# Tuning a minibinder along the strand edges of CsgC

The surface covered here consists of two stretches of beta strand and their neighbouring loops on the curli assembly protein CsgC, from Alcaligenaceae. A strand edge offers backbone hydrogen bonds to a partner lying alongside it, while the side chains of both proteins pack above and below.

Target sequence: MNANVNLQVWLETVPDTHPSVVVPYVRSETDGVIQYQLKVSKRGFSGVSNLGQSGDVRVQAGQPAALSRFSLNIGKNDECTIELVLFNSQHPADTYHFDCPR

Starting binder, 92 residues: RKIKSLRIFLGNLEGENVSMDFEIEDLKGGRVRVTVIFTTPNDRIEAVKDFDPDDPLKVLRVERNGYEVKLFQEELDDGDYDPVVRITKKRQ

Modelled complex:
């Protein structure tokens, strides 16, 4: 298996949560363990917020795996972004950027 | 029983010159460590709590210089828990 594993990465929100709970997902074509680093950055009238999370996720080929679950209240004038880095010892880091769901 | 979604609530902080940094680390046994660094012009509050689904009533609360940083667990309908960080400006 080469270093460039095909990964699908996306965010979902959990219905009826306030603030909305955000769940980053990964799906791999191969079984394994993926390391991740999550950074959420929010800037606005309530100041600057940074959320960092790292860990490992076990994946089964073709099956979505949740990386974390978090919520953060975001005002309409806030800037909020998510950076997600996925890697393991045999693969170079892949970086993904998202706007925070509202 | 599991520790699920970290919820962060920032109350009454509009116009404040503050920053906050949160770190989440999964621990063995289903515990979750949350680190909060809350920085104001006059203070830097560091709070660390290991959330444990088997010890759900323990609360970490720091109140200093007109601010409160509170870390606690809220029970969900299915018996799991969300860790919660609440940072608020106290009036007066």
């Amino acid at each position: 298996m080469n270093a460039n594993v095909n990964l699908q990465v996306w965010l979902e929100t959990v219905p009826d949560t306030h603030p909305s709970v955000v769940v980053p997902y990964v799906r791999s074509e191969t079984d394994g363990v993926i390391q991740y680093q999550l950074k959420v950055s929010k800037r606005g009238f309530s100041g600057v917020s940074n959320l960092g999370q790292s860990g490992d996720v076990r994946v089964q080929a073709g099956q979505p795996a949740a990386l974390s679950r978090f919520s953060l209240n975001i005002g309409k004038n806030d800037e909020c972004t998510i950076e997600l880095v996925l890697f393991n010892s045999q693969h170079p880091a892949d970086t993904y950027h998202f706007d925070c769901p509202r | 029983r599991k520790i699920k979604s970290l919820r962060i609530f920032l109350g009454n902080l509009e116009g404040e010159n503050v920053s906050m940094d949160f770190e989440i680390e999964d621990l063995k046994g289903g515990r979750v460590r949350v680190t909060v660094i809350f920085t104001t012009p006059n203070d830097r509050i560091e709070a660390v709590k290991d959330f444990d689904p088997d010890d759900p009533l323990k609360v970490l609360r720091v109140e200093r210089n007109g601010y409160e940083v509170k870390l606690f667990q809220e029970e969900l309908d299915d018996g799991d828990y969300d860790p919660v960080v609440r940072i608020t400006k106290k009036r007066q």

The binder's first strand runs along target R69 to N73, and its second along target V48 to Q53. The loop between them meets target F45 and S46. All structures and outcomes here are computed rather than measured, so real binding may differ.

Each step makes substitutions in the incumbent, the best design so far. Substituted positions always belong to the binder.

## Step 1

Problem: Binder F22 packs against target L51 and forms backbone hydrogen bonds with N50 and G52. What does F to H at position 22 do?

Solution: Predicted binding is weaker, with no reliable placement on the target. The more polar histidine is probably a poorer partner for leucine.

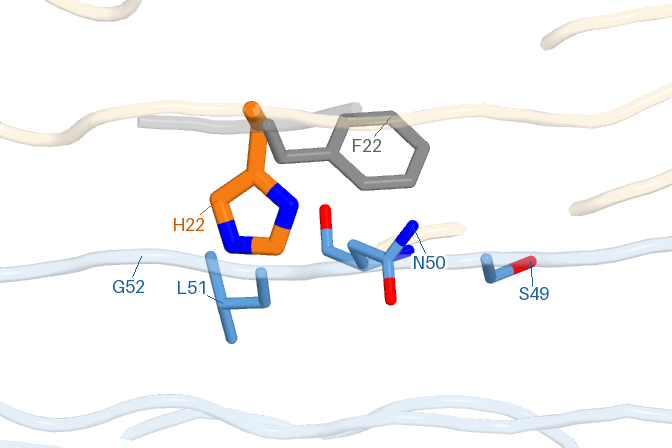
F to H at position 22, overlaid on the incumbent's pose, with the old side chain gray, the new one orange and target S49 to G52 blue. In every panel, a dashed line is a polar contact in that particular model; the description keeps to bonds found in a majority of the models.

## Step 2

Problem: Binder L10 rests against target L72 and makes a backbone hydrogen bond to N73. How does L to E at position 10 fare?

Solution: It scores below the incumbent, and its contacts are uncertain. A charge likely fits badly where two leucines met.

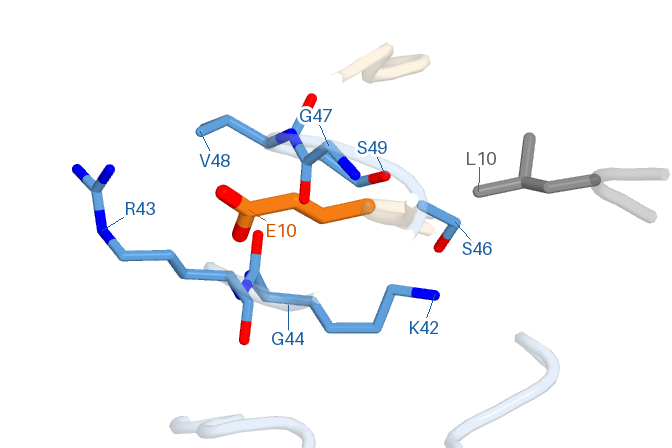
L to E at position 10, overlaid on the incumbent's pose near target K42, S46 and S49.

## Step 3

Problem: Binder S19 grazes target V48, and binder F22 meets target L51. What follows from S to D at position 19 with F to S at position 22?

Solution: The pair is predicted to bind worse and has no clear pose. Losing the ring may cost packing, though the aspartate could also contribute.

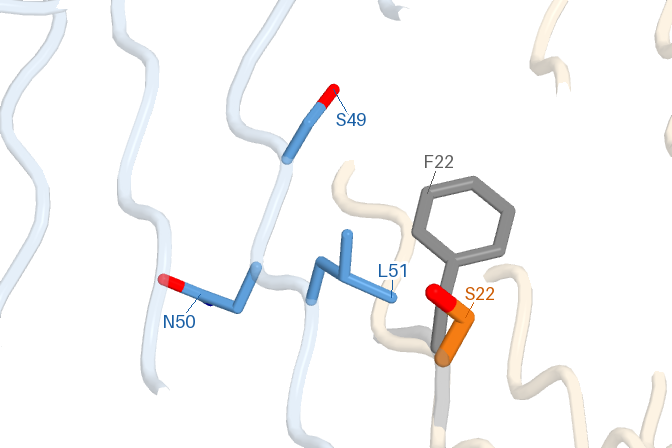
F to S at position 22, overlaid on the incumbent's pose beside target S49, N50 and L51.

## Step 4

Problem: Binder L13 touches target S46, while binder F22 lies against target L51. What about L to F at position 13 with F to R at position 22?

Solution: This is a poorer predicted binder, without a dependable placement. Each polar replacement for F22 has now accompanied a decline, suggesting a preference for hydrophobic contact, although arginine is not tested alone.

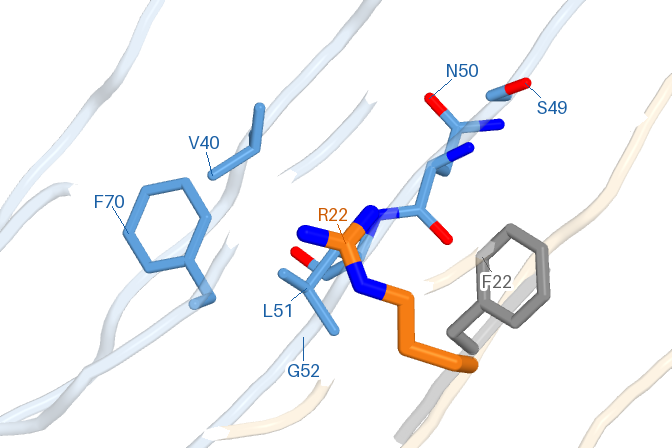
F to R at position 22, overlaid on the incumbent's pose near target V40, L51 and F70.

## Step 5

Problem: Binder L6 pairs its backbone with target R69 and S71, and binder E14 leans on target F45. What happens with L to D at position 6 and E to F at position 14?

Solution: Predicted binding is weaker and the arrangement unclear. Aspartate is a poor strand former and might disturb the pairing, but this step cannot separate the substitutions.

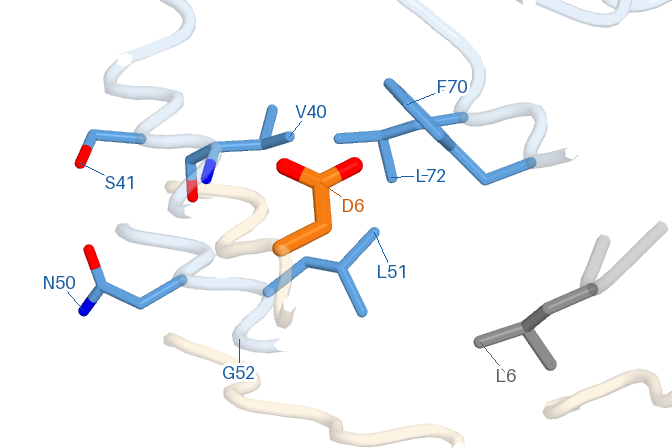
L to D at position 6, overlaid on the incumbent's pose near target L51, F70 and L72.

## Step 6

Problem: Binder M20 pairs with the backbone of target V48 and N50 and touches S49; binder D26 skims target Y36 and Q53. How do M to K at position 20 and D to N at position 26 fare?

Solution: They score below the incumbent, leaving no trustworthy contacts. One possible cause is putting a charge where nonpolar methionine packed.

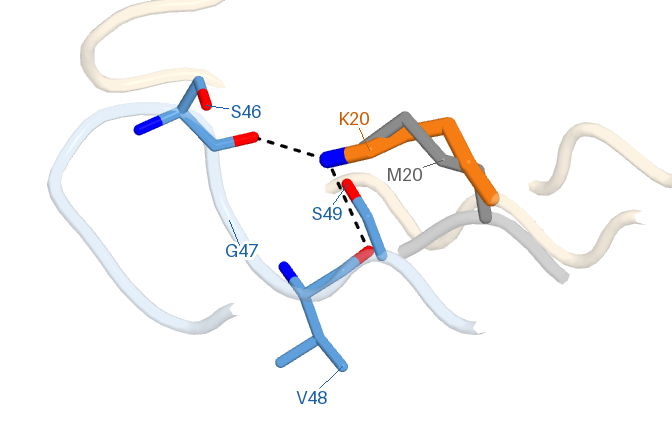
M to K at position 20, with target S46 to S49.

## Step 7

Problem: Binder I8 bonds to the backbone of target S71 and packs against L72. What does I to V at position 8 do?

Solution: The variant is predicted to bind worse and cannot be placed reliably. Valine suits strands but is one carbon smaller, so reach toward target L72 may matter.

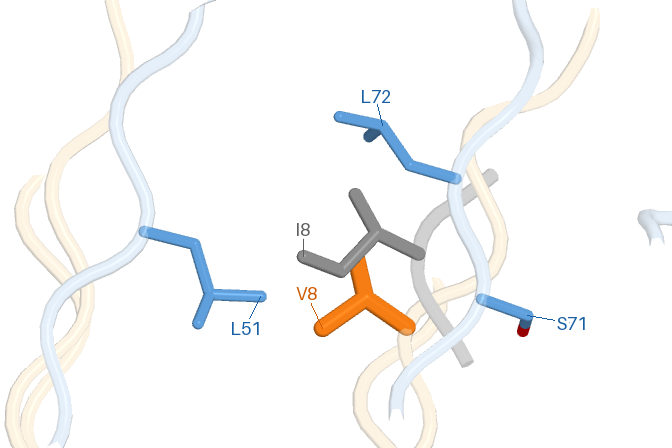
I to V at position 8, with target L51, S71 and L72.

## Step 8

Problem: Binder E14 contacts target F45 from the loop. What does E to F at position 14 do alone?

Solution: It scores about level with the incumbent and is not kept. Its pose is uncertain, so ring stacking cannot be assumed. The result points to aspartate at position 6 as the likelier trouble in step 5.

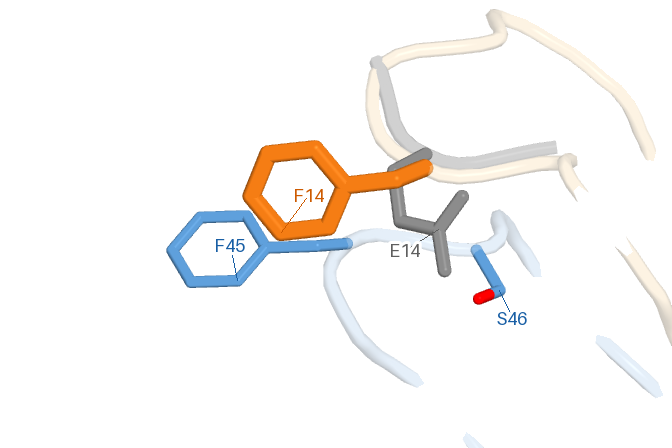
E to F at position 14, with target F45 and S46.

## Step 9

Problem: Binder G11, in the first strand, has no lasting target contact. Binder I24 packs against target L51 and Q53 and pairs with G52. What about G to E at position 11 with I to L at position 24?

Solution: Predicted binding is far stronger, and both substitutions enter the incumbent. L24 retains the backbone bond to target G52 and packing with Q53, but not L51; E11 makes no steady contact. These contacts do not explain the gain. Replacing flexible glycine might steady the strand, but neither substitution can be credited alone.

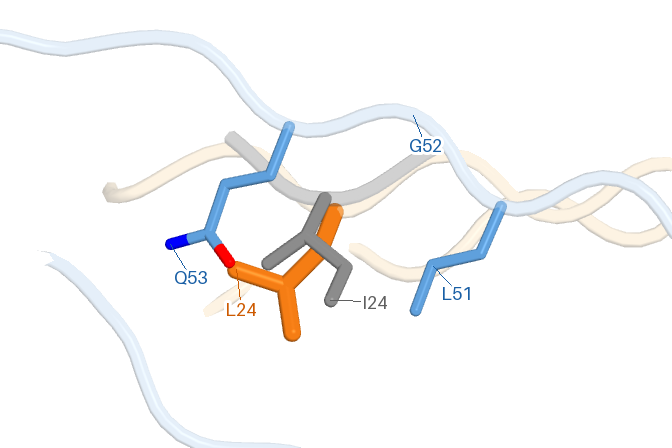
I to L at position 24, with target L51, G52 and Q53.

## Step 10

Problem: Binder S5 touches target V21 and R69, and binder L24 meets target G52 and Q53. What follows from S to Q at position 5 with L to H at position 24?

Solution: The pair scores far below the new incumbent, with no settled pose. Glutamine may crowd a small site, or histidine may pack less well than leucine.

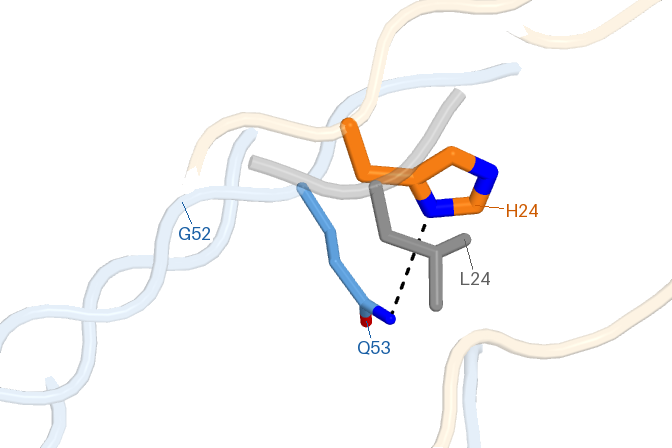
L to H at position 24, with target G52 and Q53.

## Step 11

Problem: Binder F38, in the third strand, makes no consistent target contact. What does F to M at position 38 do?

Solution: It gives a poorer predicted binder. M38 also lacks steady contact, while binder L24 loses its packing against target Q53. The ring may support the interface indirectly through the fold.

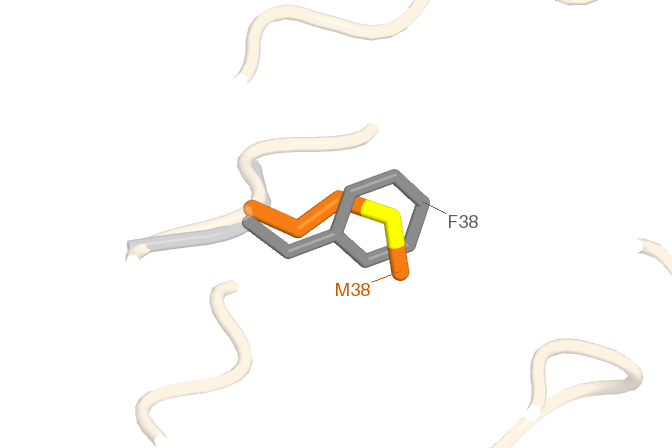
F to M at position 38, with no target residue close enough to draw.

## Step 12

Problem: Binder M20 lies against target S49, between backbone partners V48 and N50. How does M to F at position 20 fare?

Solution: Predicted binding is far weaker and the placement doubtful. Hydrophobicity alone seems insufficient: considering the earlier lysine too, this site may prefer a chain both flexible and uncharged.

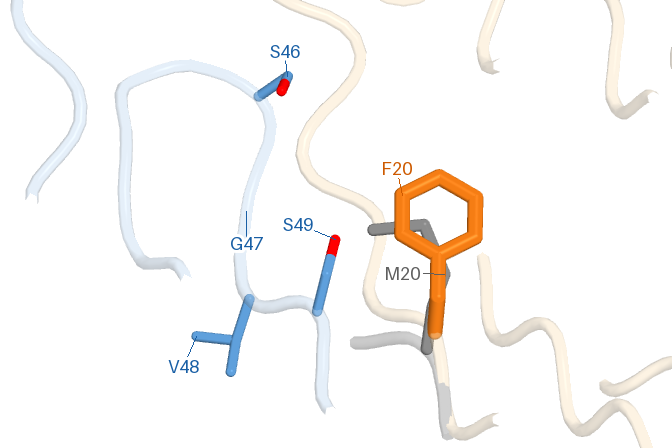
M to F at position 20, with target S46 to S49.

## Step 13

Problem: Binder S5 sits against target V21 and R69, and binder D21 hydrogen bonds to target N50. What happens with S to E at position 5 and D to E at position 21?

Solution: The variant is predicted to bind far worse, and no reliable pose supports a salt bridge to target R69. Either longer side chain could overshoot a close contact.

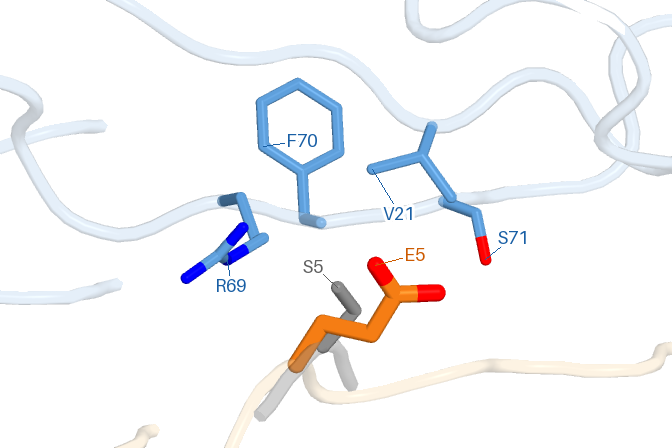
S to E at position 5, with target V21, R69, F70 and S71.

## Step 14

Problem: Binder F22 still packs against target L51 and pairs with N50 and G52. What does F to H at position 22 do in the current incumbent?

Solution: It scores far below, again without a clear pose. The apparent preference for phenylalanine holds in both backgrounds.

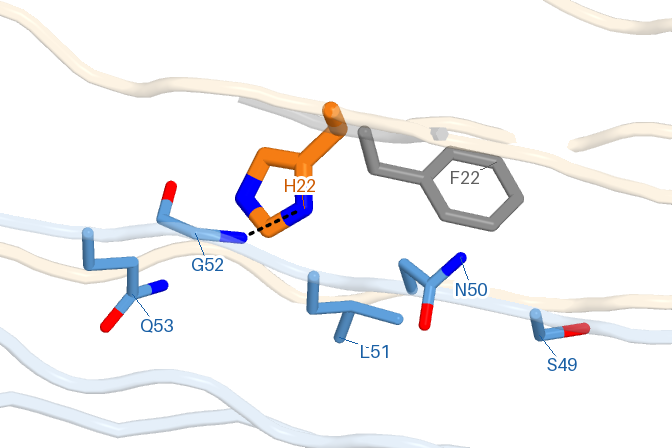
F to H at position 22, with target S49 to Q53.

## Step 15

Problem: Binder E14 rests on target F45, and binder D21 bonds to target N50. What about E to I at position 14 with D to Y at position 21?

Solution: Predicted binding is far weaker. I14 only brushes target F45 and S46, Y21 grazes target N50 without the hydrogen bond, and binder E23 stops packing against target G52. Both sites appear to loosen, so either could be responsible.

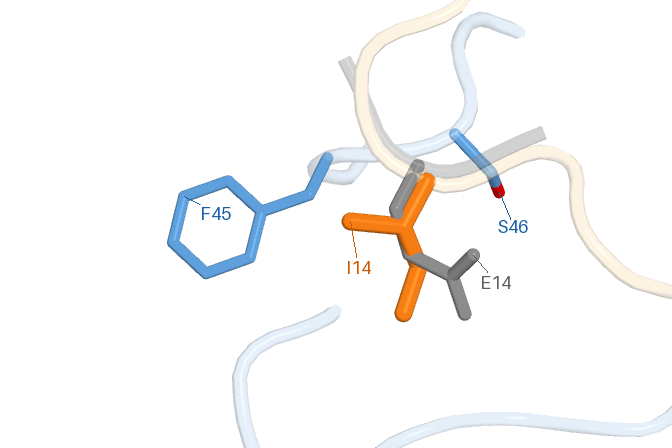
E to I at position 14, with target F45 and S46.

## Step 16

Problem: Binder L10 and F22 pack against target L72 and L51, respectively. How do L to T at position 10 and F to L at position 22 fare?

Solution: They make a far poorer predicted binder with uncertain contacts. Both side chains shrink, plausibly thinning the hydrophobic packing along both strands.

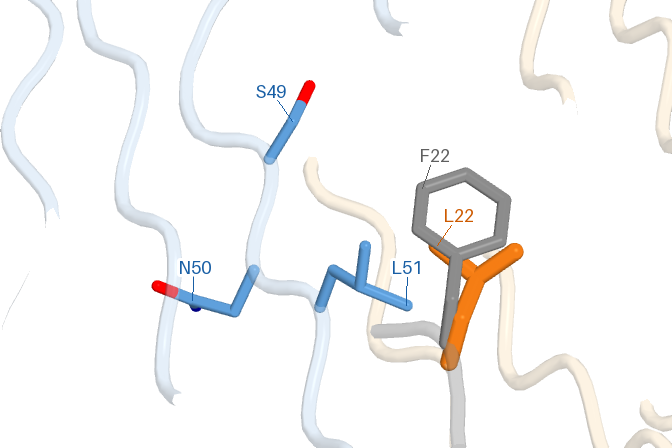
F to L at position 22, with target S49, N50 and L51.

## Step 17

Problem: Binder L10 meets target L72 and N73, and binder E14 meets target F45. What follows from L to I at position 10 with E to P at position 14?

Solution: The pair is predicted to bind far worse, with no dependable placement. Proline may distort the loop, or isoleucine's different branching may spoil the fit.

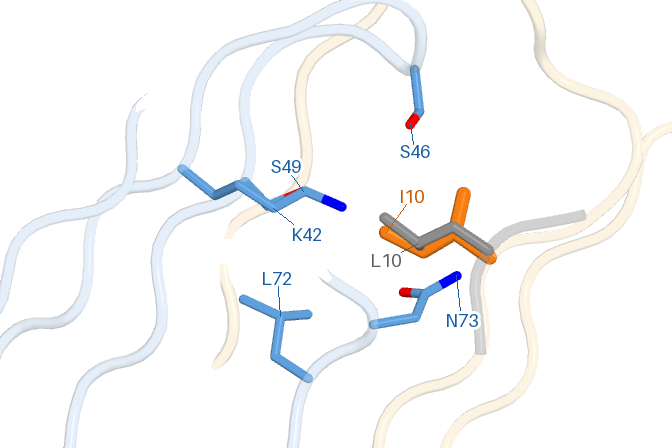
L to I at position 10, with target K42, S46, S49, L72 and N73.

## Step 18

Problem: Binder R64, in the fifth strand, has no persistent target contact. What does R to K at position 64 do?

Solution: It scores far above the incumbent and replaces it. K64 has no steady contact either, but binder R7 now packs against target V21 and hydrogen bonds to S71, while binder M20 loses its packing against target S49. The effect appears indirect, and the contacts do not reveal how it arises.

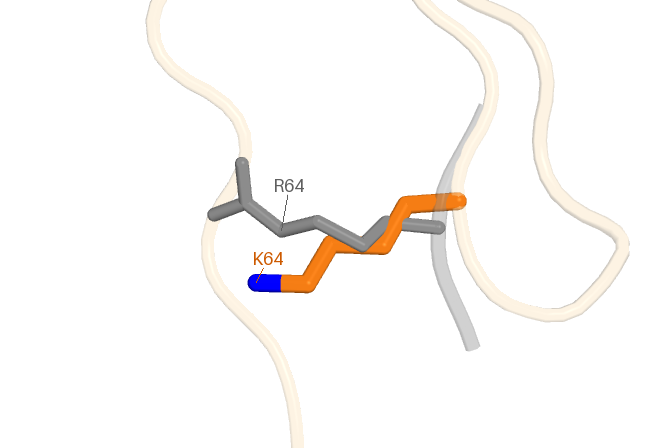
R to K at position 64, with no target residue close enough to draw.

## What CsgC wants from a binder

The best design carries G to E at position 11, I to L at position 24 and R to K at position 64. It is predicted to bind far better than the start, with a confidently modelled interface.

Final sequence: RKIKSLRIFLENLEGENVSMDFELEDLKGGRVRVTVIFTTPNDRIEAVKDFDPDDPLKVLRVEKNGYEVKLFQEELDDGDYDPVVRITKKRQ

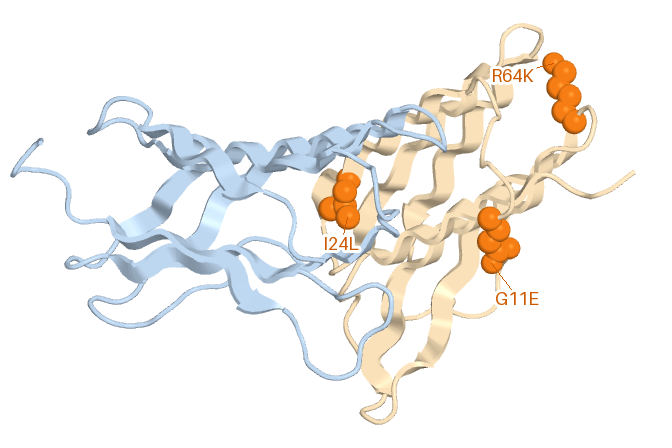
The final complex, with the target pale blue, the binder pale orange and the substituted side chains as orange spheres.

The predictions favor backbone pairing along both target strands, supported by closely fitting hydrophobic side chains. On the binder's first strand, that means L6 pairing with target R69 and S71, and I8 and L10 against target L72. On the second, it means V18 pairing with target V48, flexible M20, aromatic F22 against target L51, and L24 beside target Q53.

They also favor keeping the binder's small S5 and hydrogen-bonding D21, although the evidence comes from paired substitutions. Binder position 14 tolerates phenylalanine in the starting design. The changes to avoid are polar or charged replacements at the hydrophobic strand positions, a shorter chain at position 8 and a bulky ring at position 20. Residues without steady target contact matter too: predicted binding is stronger with F38 and K64 in the binder.